# Changes to a minibinder against a Pseudonocardiaceae DUF3841 protein

The target is a DUF3841 domain-containing protein from Pseudonocardiaceae.

Target sequence: MLLWSFQPLARIAELRRTRELVGSWEHVPASSGEAILGAYRAMVAAMERAGVPTHGRPPVWAWGGARGVTLEDAHSLVGEPLWAGWATVEFTAPAELVLATDYGAWNDDLAARFTGAAPHPPPWDVPTPIGEELVQVCLPVLRAEWVREVRPLPRSAREVSDWSARV

Starting binder sequence: SKKEKIAYSQMTRDFVFNKDELLSKGGPEAYLEFLREELRRQGFSEEEVDELISAFVERFKNFLL

Co-folded model of the target and the binder:
């Protein structure tokens, strides 16, 4: 399955050195509170129910969709931190390790939990293979052997000549 | 539109994860003006900006009002 992950250059250096990237609960902000941890635990439980071993870690996030990702996508999804030195990691992962979700539904559940409303867990049964449109996915790991290409992203908006370019 | 849905989802995520920092720089009104300017930069019309901000304020009113 062809996927894209936006990563800081330091994390890409780590990927090359250790041969993998994994999630860490220490990187889920404590200021996010127990409600947000509840959403992440529900996500990990959904991965385990689908037969995707998590080894007790939160997932690595990525994007799928046959149209690929553009610089506009990278800027919209990463925001201002993009200019600090990021890259797009294009990779192919085993489809059995990938769960897709509706990005809006995921964030609606986060918001519901954050505001004290009833949780609205996203569907984790989004069909695979992934279609043309951009879709958020999660994996237990990003392995260096899966990487097809790493493309550095611009360091400023002034460096951008074409926001619609595939990155 | 899909562009609006992505923008709204990102606004939601940023607020959920970073509320205290985002509000520390001038409180709710300054933050909402920052969001309007950011949405305009992304190319949304004033009507689209108003719709997105109204939905956002309704959702997070306990933190913004």
């Amino acid at each position: 399955m062809l996927l894209w992950s936006f990563q800081p250059l330091a994390r890409i250096a780590e990927l090359r050195r250790t041969r993998e990237l994994v999630g860490s609960w220490e990187h889920v902000p404590a200021s996010s509170g127990e409600a947000i941890l509840g959403a992440y635990r529900a996500m990990v439980a959904a991965m385990e129910r689908a037969g995707v071993p998590t080894h007790g870690r939160p997932p690595v996030w990525a994007w799928g969709g046959a149209r690929g990702v553009t610089l506009e996508d990278a800027h919209s999804l990463v925001g201002e931190p993009l200019w600090a030195g990021w890259a797009t990691v294009e990779f192919t992962a085993p489809a059995e390790l990938v769960l897709a979700t509706d990005y809006g539904a995921w964030n609606d559940d986060l918001a519901a939990r954050f505001t004290g409303a009833a949780p609205h867990p996203p569907p984790w049964d989004v069909p695979t293979p992934i279609g043309e449109e951009l879709v958020q996915v999660c994996l237990p790991v990003l392995r260096a052997e899966w990487v097809r290409e790493v493309r550095p992203l611009p360091r400023s908006a002034r460096e951008v000549s074409d926001w619609s370019a595939r990155v | 539109s899909k562009k609006e849905k992505i923008a709204y989802s990102q606004m939601t995520r940023d607020f959920v994860f970073n509320k205290d920092e985002l509000l520390s720089k001038g409180g709710p009104e300054a933050y909402l003006e920052f969001l309007r300017e950011e949405l305009r930069r992304q190319g949304f019309s004033e009507e689209e900006v108003d719709e997105l901000i109204s939905a956002f304020v309704e959702r997070f009113k306990n933190f913004l009002l």

Every structure and binding outcome here comes from computational prediction rather than measurement.

## Variant 1

With p.Val16Ile + p.Lys19Met + p.Asn62Gln, the binder is predicted to bind more tightly than the starting design. In helix 1, Ile16 keeps valine's contacts with target Ile36, Leu110 and Phe114, reaches Ala111 and adds a backbone hydrogen bond to Ser32. Binder Met19 lies against target Phe114 as lysine did, and Gln62 in helix 3 grazes target Thr115.

Fuller coverage of this hydrophobic patch may explain the gain, although no single change can be credited. All three enter the baseline.

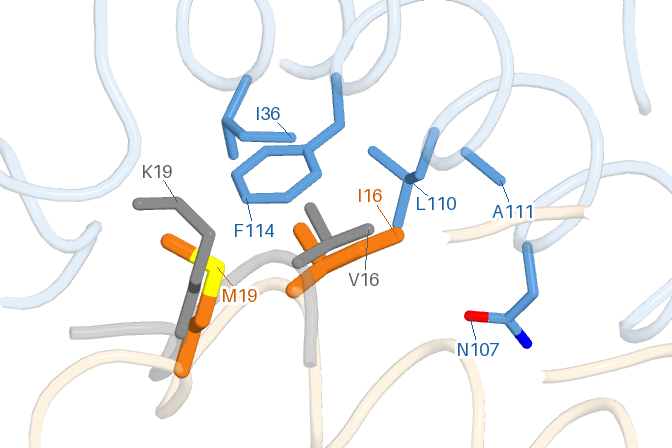
The p.Val16Ile + p.Lys19Met changes near target Ile36, Leu110, Ala111 and Phe114, with old side chains gray, new ones orange and target residues blue. The close-ups each come from a single predicted structure, whose polar contacts are dashed; some don't hold up in repeat predictions, and the text doesn't count them.

## Variant 2

The p.Ser9Asn variant is predicted to bind more weakly than the baseline. Asn9 in helix 1 meets target Tyr103 and Asn107 just as serine does, but binder Thr12 loses its contact with Asn107. The larger side chain may disturb the local fit.

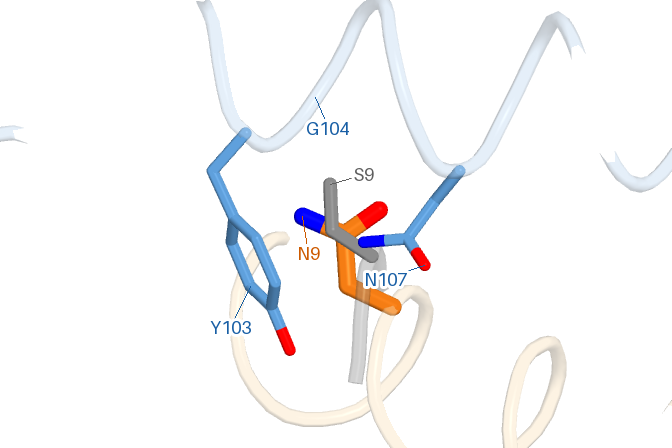
The p.Ser9Asn change beside target Tyr103, Gly104 and Asn107.

## Variant 3

Combining p.Ile16Tyr + p.Phe60Ser gives a design predicted to bind far more weakly, and it cannot be placed reliably on the target. In the baseline, Ile16 and helix 3 residue Phe60 both touch target Ala111 and Phe114. Enlarging one while shrinking the other plausibly spoils their shared hydrophobic surface.

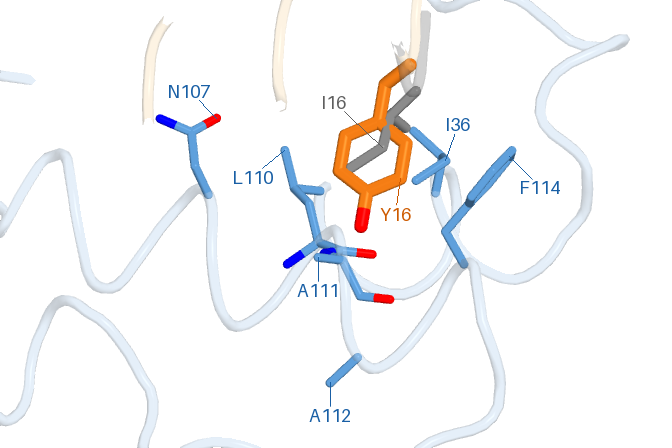
The p.Ile16Tyr change, superimposed on the baseline pose, near target Ile36, Leu110 and Phe114.

## Variant 4

The p.Ile16Tyr + p.Arg41Gln + p.Phe60His variant is predicted to bind much more weakly. Its binding mode is uncertain. The changes put two features at risk: the binder's packing around target Phe114, and the hydrogen bond from Arg41 in helix 2 to target His75.

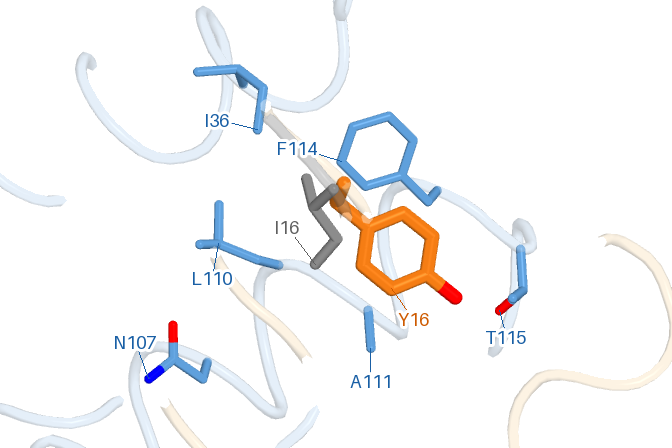
The p.Ile16Tyr change with target Ile36, Leu110, Phe114 and Thr115.

## Variant 5

Carrying p.Arg13Tyr + p.Ile16Trp, the binder is predicted to bind far more weakly, with no dependable model of the complex. Baseline Arg13 only brushes target Leu77, Tyr103 and Asn107, whereas Ile16 is well packed. Two new aromatic side chains a helical turn apart may crowd this face of helix 1.

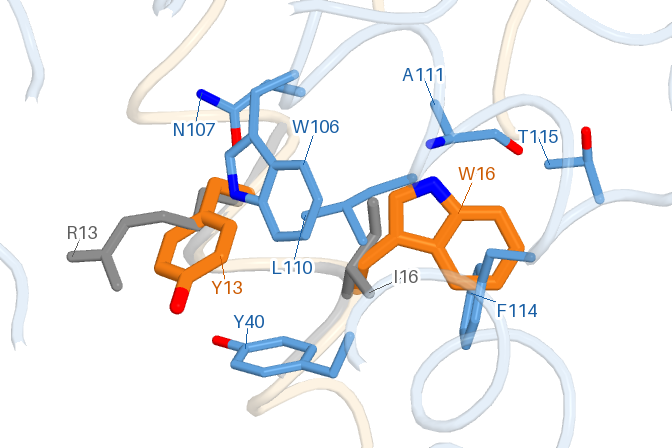
The p.Arg13Tyr + p.Ile16Trp changes, overlaid on the baseline pose, near target Tyr40, Trp106, Leu110 and Phe114.

## Variant 6

The combination p.Ser9Leu + p.Glu38His + p.Gln62Lys is predicted to bind much more weakly. Binder Leu9 adds target Gly104 to serine's contacts, Lys62 hydrogen-bonds to the backbone of target Thr115, and binder Phe63 also reaches that threonine.

These additions may be outweighed by losses elsewhere. Binder Thr12 leaves target Asn107, and target His75 loses both its hydrogen bond with binder Arg41 and its faint contact with position 38.

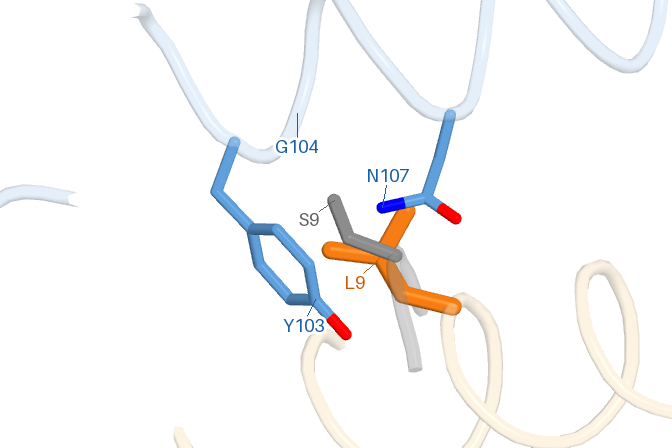
The p.Ser9Leu change beside target Tyr103, Gly104 and Asn107.

## Variant 7

With p.Ile16Met + p.Phe60Leu, the design is predicted to bind far more weakly. No reliable placement emerges to compare with the baseline's packing around target Ala111 and Phe114. Both replacements are hydrophobic, which suggests that shape also matters at one or both positions.

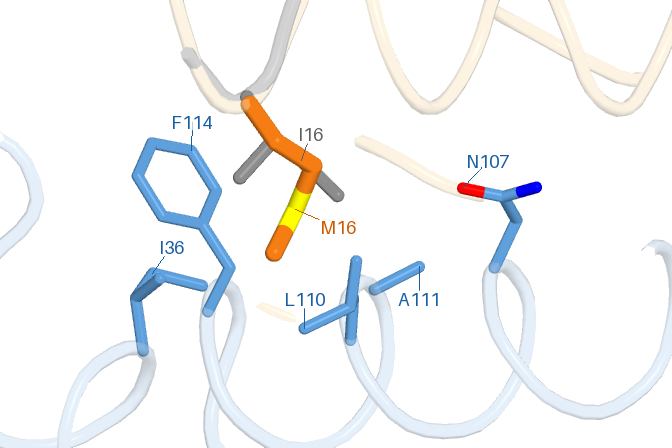
The p.Ile16Met change, superimposed on the baseline pose, near target Ile36, Leu110 and Phe114.

## Variant 8

The p.Thr12Leu + p.Gln62Ser variant is predicted to bind much more weakly. Binder Leu12 retains threonine's contact with target Asn107. Binder Ser62 loses a marginal contact with target Thr115, against which binder Phe63 now rests. These modest differences do not explain so large a decline.

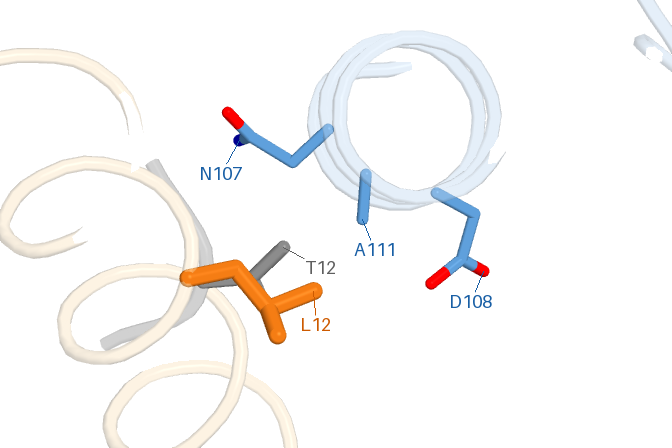
The p.Thr12Leu change with target Asn107, Asp108 and Ala111.

## Variant 9

Introducing p.Phe17Thr yields a binder that is predicted to bind more weakly. The Phe17 ring in helix 1 spans target Pro29, Ile36, Tyr40 and Leu110. Threonine keeps only Pro29 and adds a backbone hydrogen bond to target Ser31.

Binder Lys2 now meets target Glu133, and binder Arg13 hydrogen-bonds to target Tyr40, but these apparently cannot replace the lost hydrophobic packing.

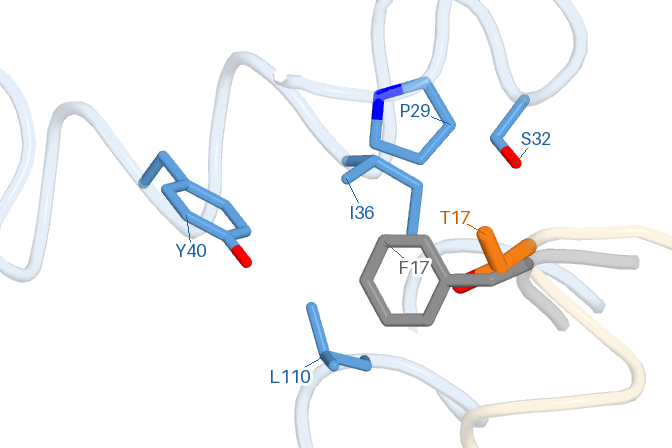
The p.Phe17Thr change among target Pro29, Ile36, Tyr40 and Leu110.

## Variant 10

After p.Arg59Gln, the design is predicted to bind more weakly. Arg59 in helix 3 forms a salt bridge with target Asp108 and rests against Ala111, whereas neutral glutamine only skims target Ala111 and Thr115. The missing charge pair is a likely cause, though binder Thr12 also loses contact with target Asn107.

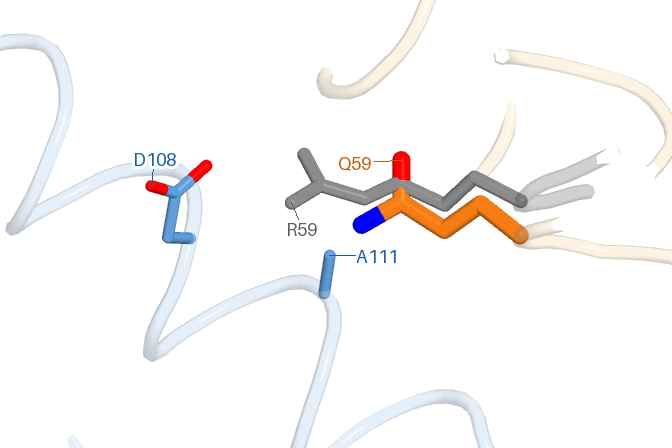
The p.Arg59Gln change beside target Asp108 and Ala111.

## Variant 11

The p.Ile6Ala + p.Glu38Gln + p.Phe60Asp variant is predicted to bind far more weakly, and its position on the target is unresolved. Baseline Ile6 and Glu38 only graze target Tyr103 and His75, respectively. Suspicion therefore falls on the carboxylate that replaces a ring next to target Phe114, although that change is not isolated.

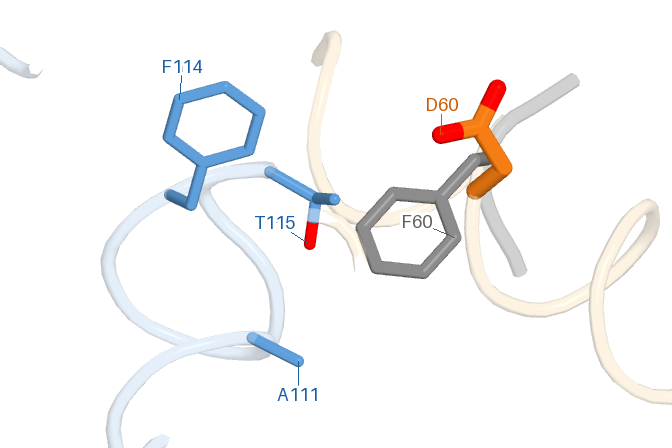
The p.Phe60Asp change, overlaid on the baseline pose, near target Ala111, Phe114 and Thr115.

## Variant 12

With p.Phe60Tyr alone, the binder is predicted to bind much more weakly. Tyrosine keeps target Phe114 and Thr115 but loses Ala111, and binder Thr12 separates from target Asn107. Since only a hydroxyl is added, the site appears to have little tolerance for extra length or polarity.

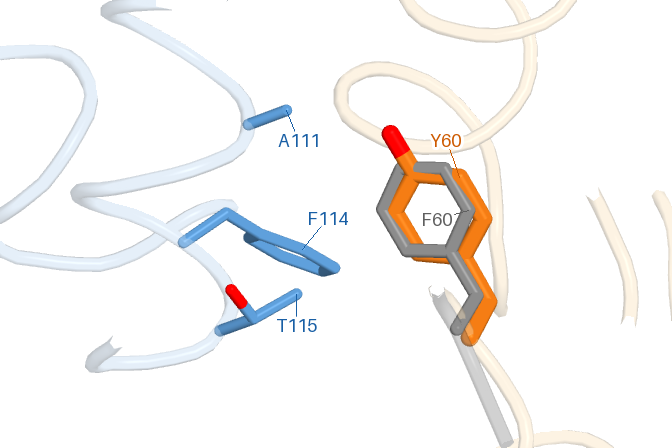
The p.Phe60Tyr change with target Ala111, Phe114 and Thr115.

## Variant 13

Together, p.Lys2Leu + p.Phe17Val + p.Phe60Tyr give a variant that is predicted to bind far more weakly. It has no trustworthy bound model. Tyr60 is already unfavorable alone, and Val17 probably covers less of target Ile36 and Tyr40 than phenylalanine does. Baseline Lys2 has only a slight contact with target Glu133 to lose.

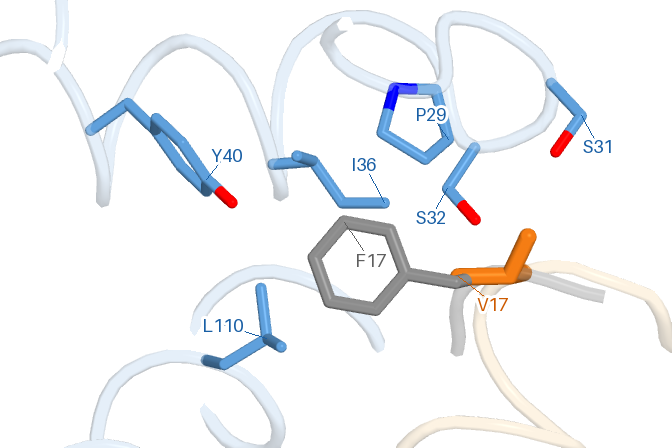
The p.Phe17Val change among target Pro29, Ile36, Tyr40 and Leu110.

## Variant 14

The p.Thr12Asn + p.Glu29Asp + p.Arg41Lys design is predicted to bind more weakly. Binder Asn12 trades packing against target Asn107 for a light touch on Ala111, and binder Lys41 lacks arginine's hydrogen bond to target His75. Position 29 makes no stable contact in either form. Binder Glu38 also comes close to target Glu80, where the two negative charges may repel.

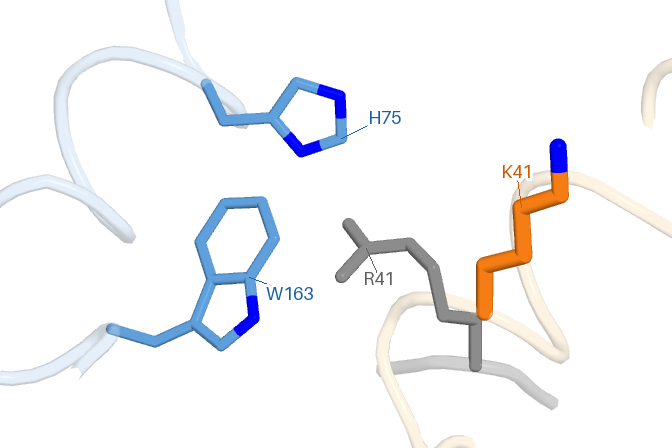
The p.Arg41Lys change with target His75 and Trp163.

## Variant 15

Pairing p.Ser9Thr + p.Phe17Ser produces a binder that is predicted to bind much more weakly, without a well-defined placement. Serine presumably cannot replace the ring's packing against target Ile36 and Tyr40. Any effect of the extra methyl at position 9, near target Tyr103, cannot be separated from that loss.

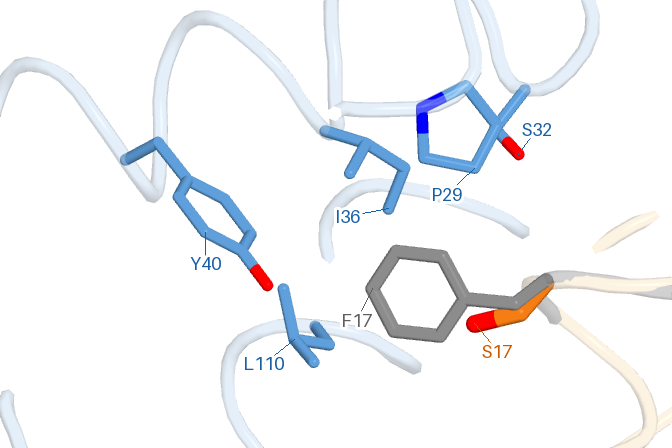
The p.Phe17Ser change, superimposed on the baseline pose, near target Pro29, Ile36, Tyr40 and Leu110.

## Variant 16

The p.Glu38Val variant is predicted to bind more tightly and becomes the baseline. Where glutamate only brushed target His75, Val38 rests against target Glu80, and binder Arg41 exchanges its His75 hydrogen bond for a salt bridge with Glu80. Removing a negative charge plausibly lets helix 2 settle beside this acidic residue.

In helix 1, Lys3 gains a salt bridge with target Glu72, and Gln10 a hydrogen bond to the backbone of target Val78.

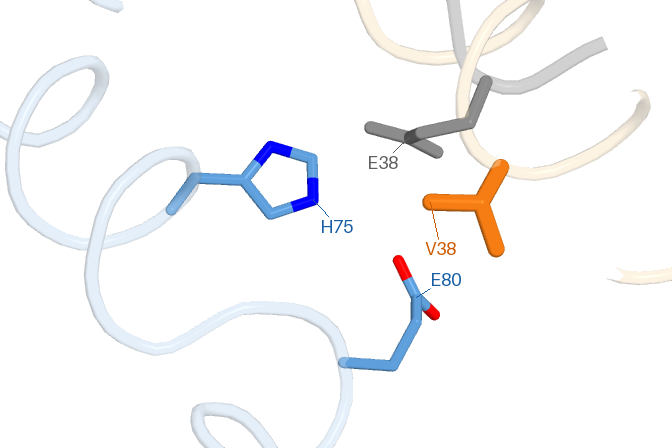
The p.Glu38Val change with target His75 and Glu80.

## Variant 17

With p.Arg13Asn + p.Val38Ala, the design is predicted to bind more tightly, and both changes are carried forward. Binder Arg13 only grazed target Tyr40 and Asn107, whereas Asn13 hydrogen-bonds to Asn107. Binder Ala38 stays against target Glu80, while binder Ile6 and Gln10 gain packing against target Ser76 and Val78, respectively. The shorter side chains may allow a closer fit, but their separate contributions are unknown.

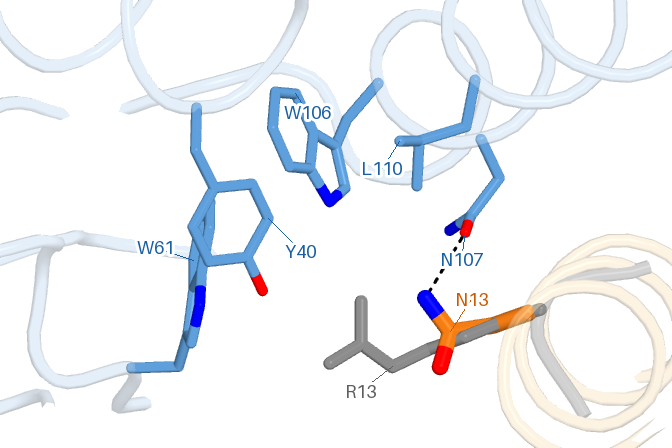
The p.Arg13Asn change near target Tyr40, Trp106, Asn107 and Leu110.

## Variant 18

Adding p.Ser9Ile gives a variant that is predicted to bind more weakly. Isoleucine preserves serine's contacts with target Tyr103 and Asn107, and binder Phe17 picks up target Leu110. The contacts do not explain the decline, though it fits a preference for a small residue at position 9.

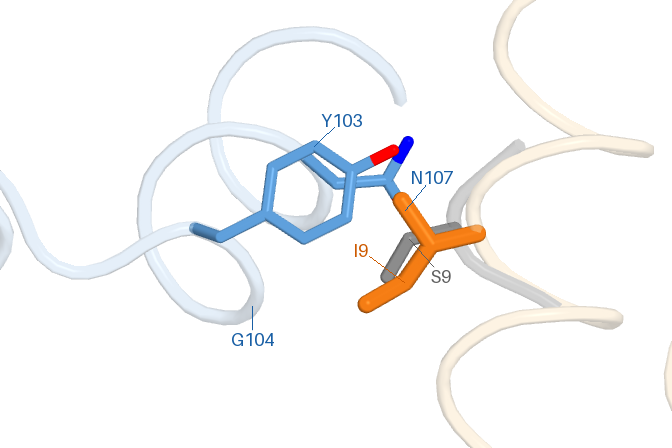
The p.Ser9Ile change beside target Tyr103, Gly104 and Asn107.

## Variant 19

The p.Thr12Ile + p.Ile16Phe + p.Phe60Ile combination is predicted to bind far more weakly, and its contacts cannot be assigned reliably. Swapping the residues at positions 16 and 60 preserves their combined bulk but probably not their fit around target Ala111 and Phe114. The change at position 12, beside target Asn107, may also contribute.

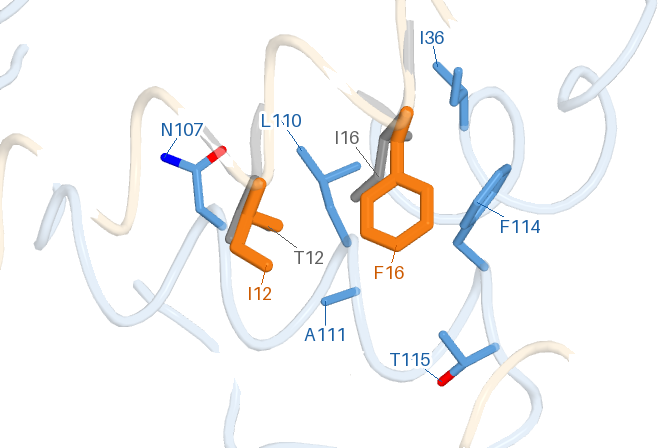
The p.Thr12Ile + p.Ile16Phe changes, overlaid on the baseline pose, near target Ile36, Asn107, Ala111 and Phe114.

## Final design and what the predictions favor

The best design is variant 17, which is predicted to bind far more tightly than the starting binder. Relative to the start, it carries p.Arg13Asn + p.Val16Ile + p.Lys19Met + p.Glu38Ala + p.Asn62Gln.

Final binder sequence: SKKEKIAYSQMTNDFIFNMDELLSKGGPEAYLEFLREALRRQGFSEEEVDELISAFVERFKQFLL

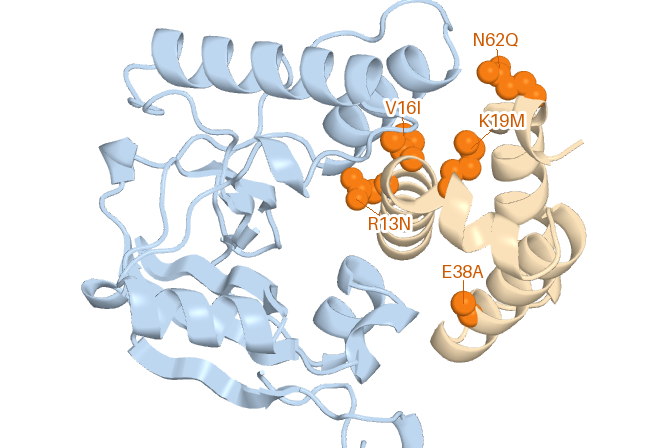
The final complex, with the target pale blue, the binder pale orange and side chains that differ from the start as orange spheres.

The predictions favor a closely fitted hydrophobic surface over target Ile36, Tyr40, Leu110, Ala111 and Phe114. The binder supplies it through a branched aliphatic residue, Ile16, and the rings of Phe17 and Phe60. Binder Phe15, Met19 and Phe63 add cover around target Phe114.

Around this patch, the favored binder has small polar residues facing target Asn107 (Ser9, Thr12 and Asn13) and positive charges facing the target's acids. Binder Arg59, Arg41 and Lys3 pair with target Asp108, Glu80 and Glu72, respectively, although only Arg59 is tested by a single change. Position 38, beside target Glu80, fares best with a compact uncharged residue such as alanine or valine.

The predictions argue against enlarging Ser9, shrinking Phe17, neutralizing Arg59, keeping glutamate at position 38 or replacing Phe60, even with tyrosine. Aromatic residues and methionine at position 16 also look unfavorable, with the caveat that each appears only alongside other changes.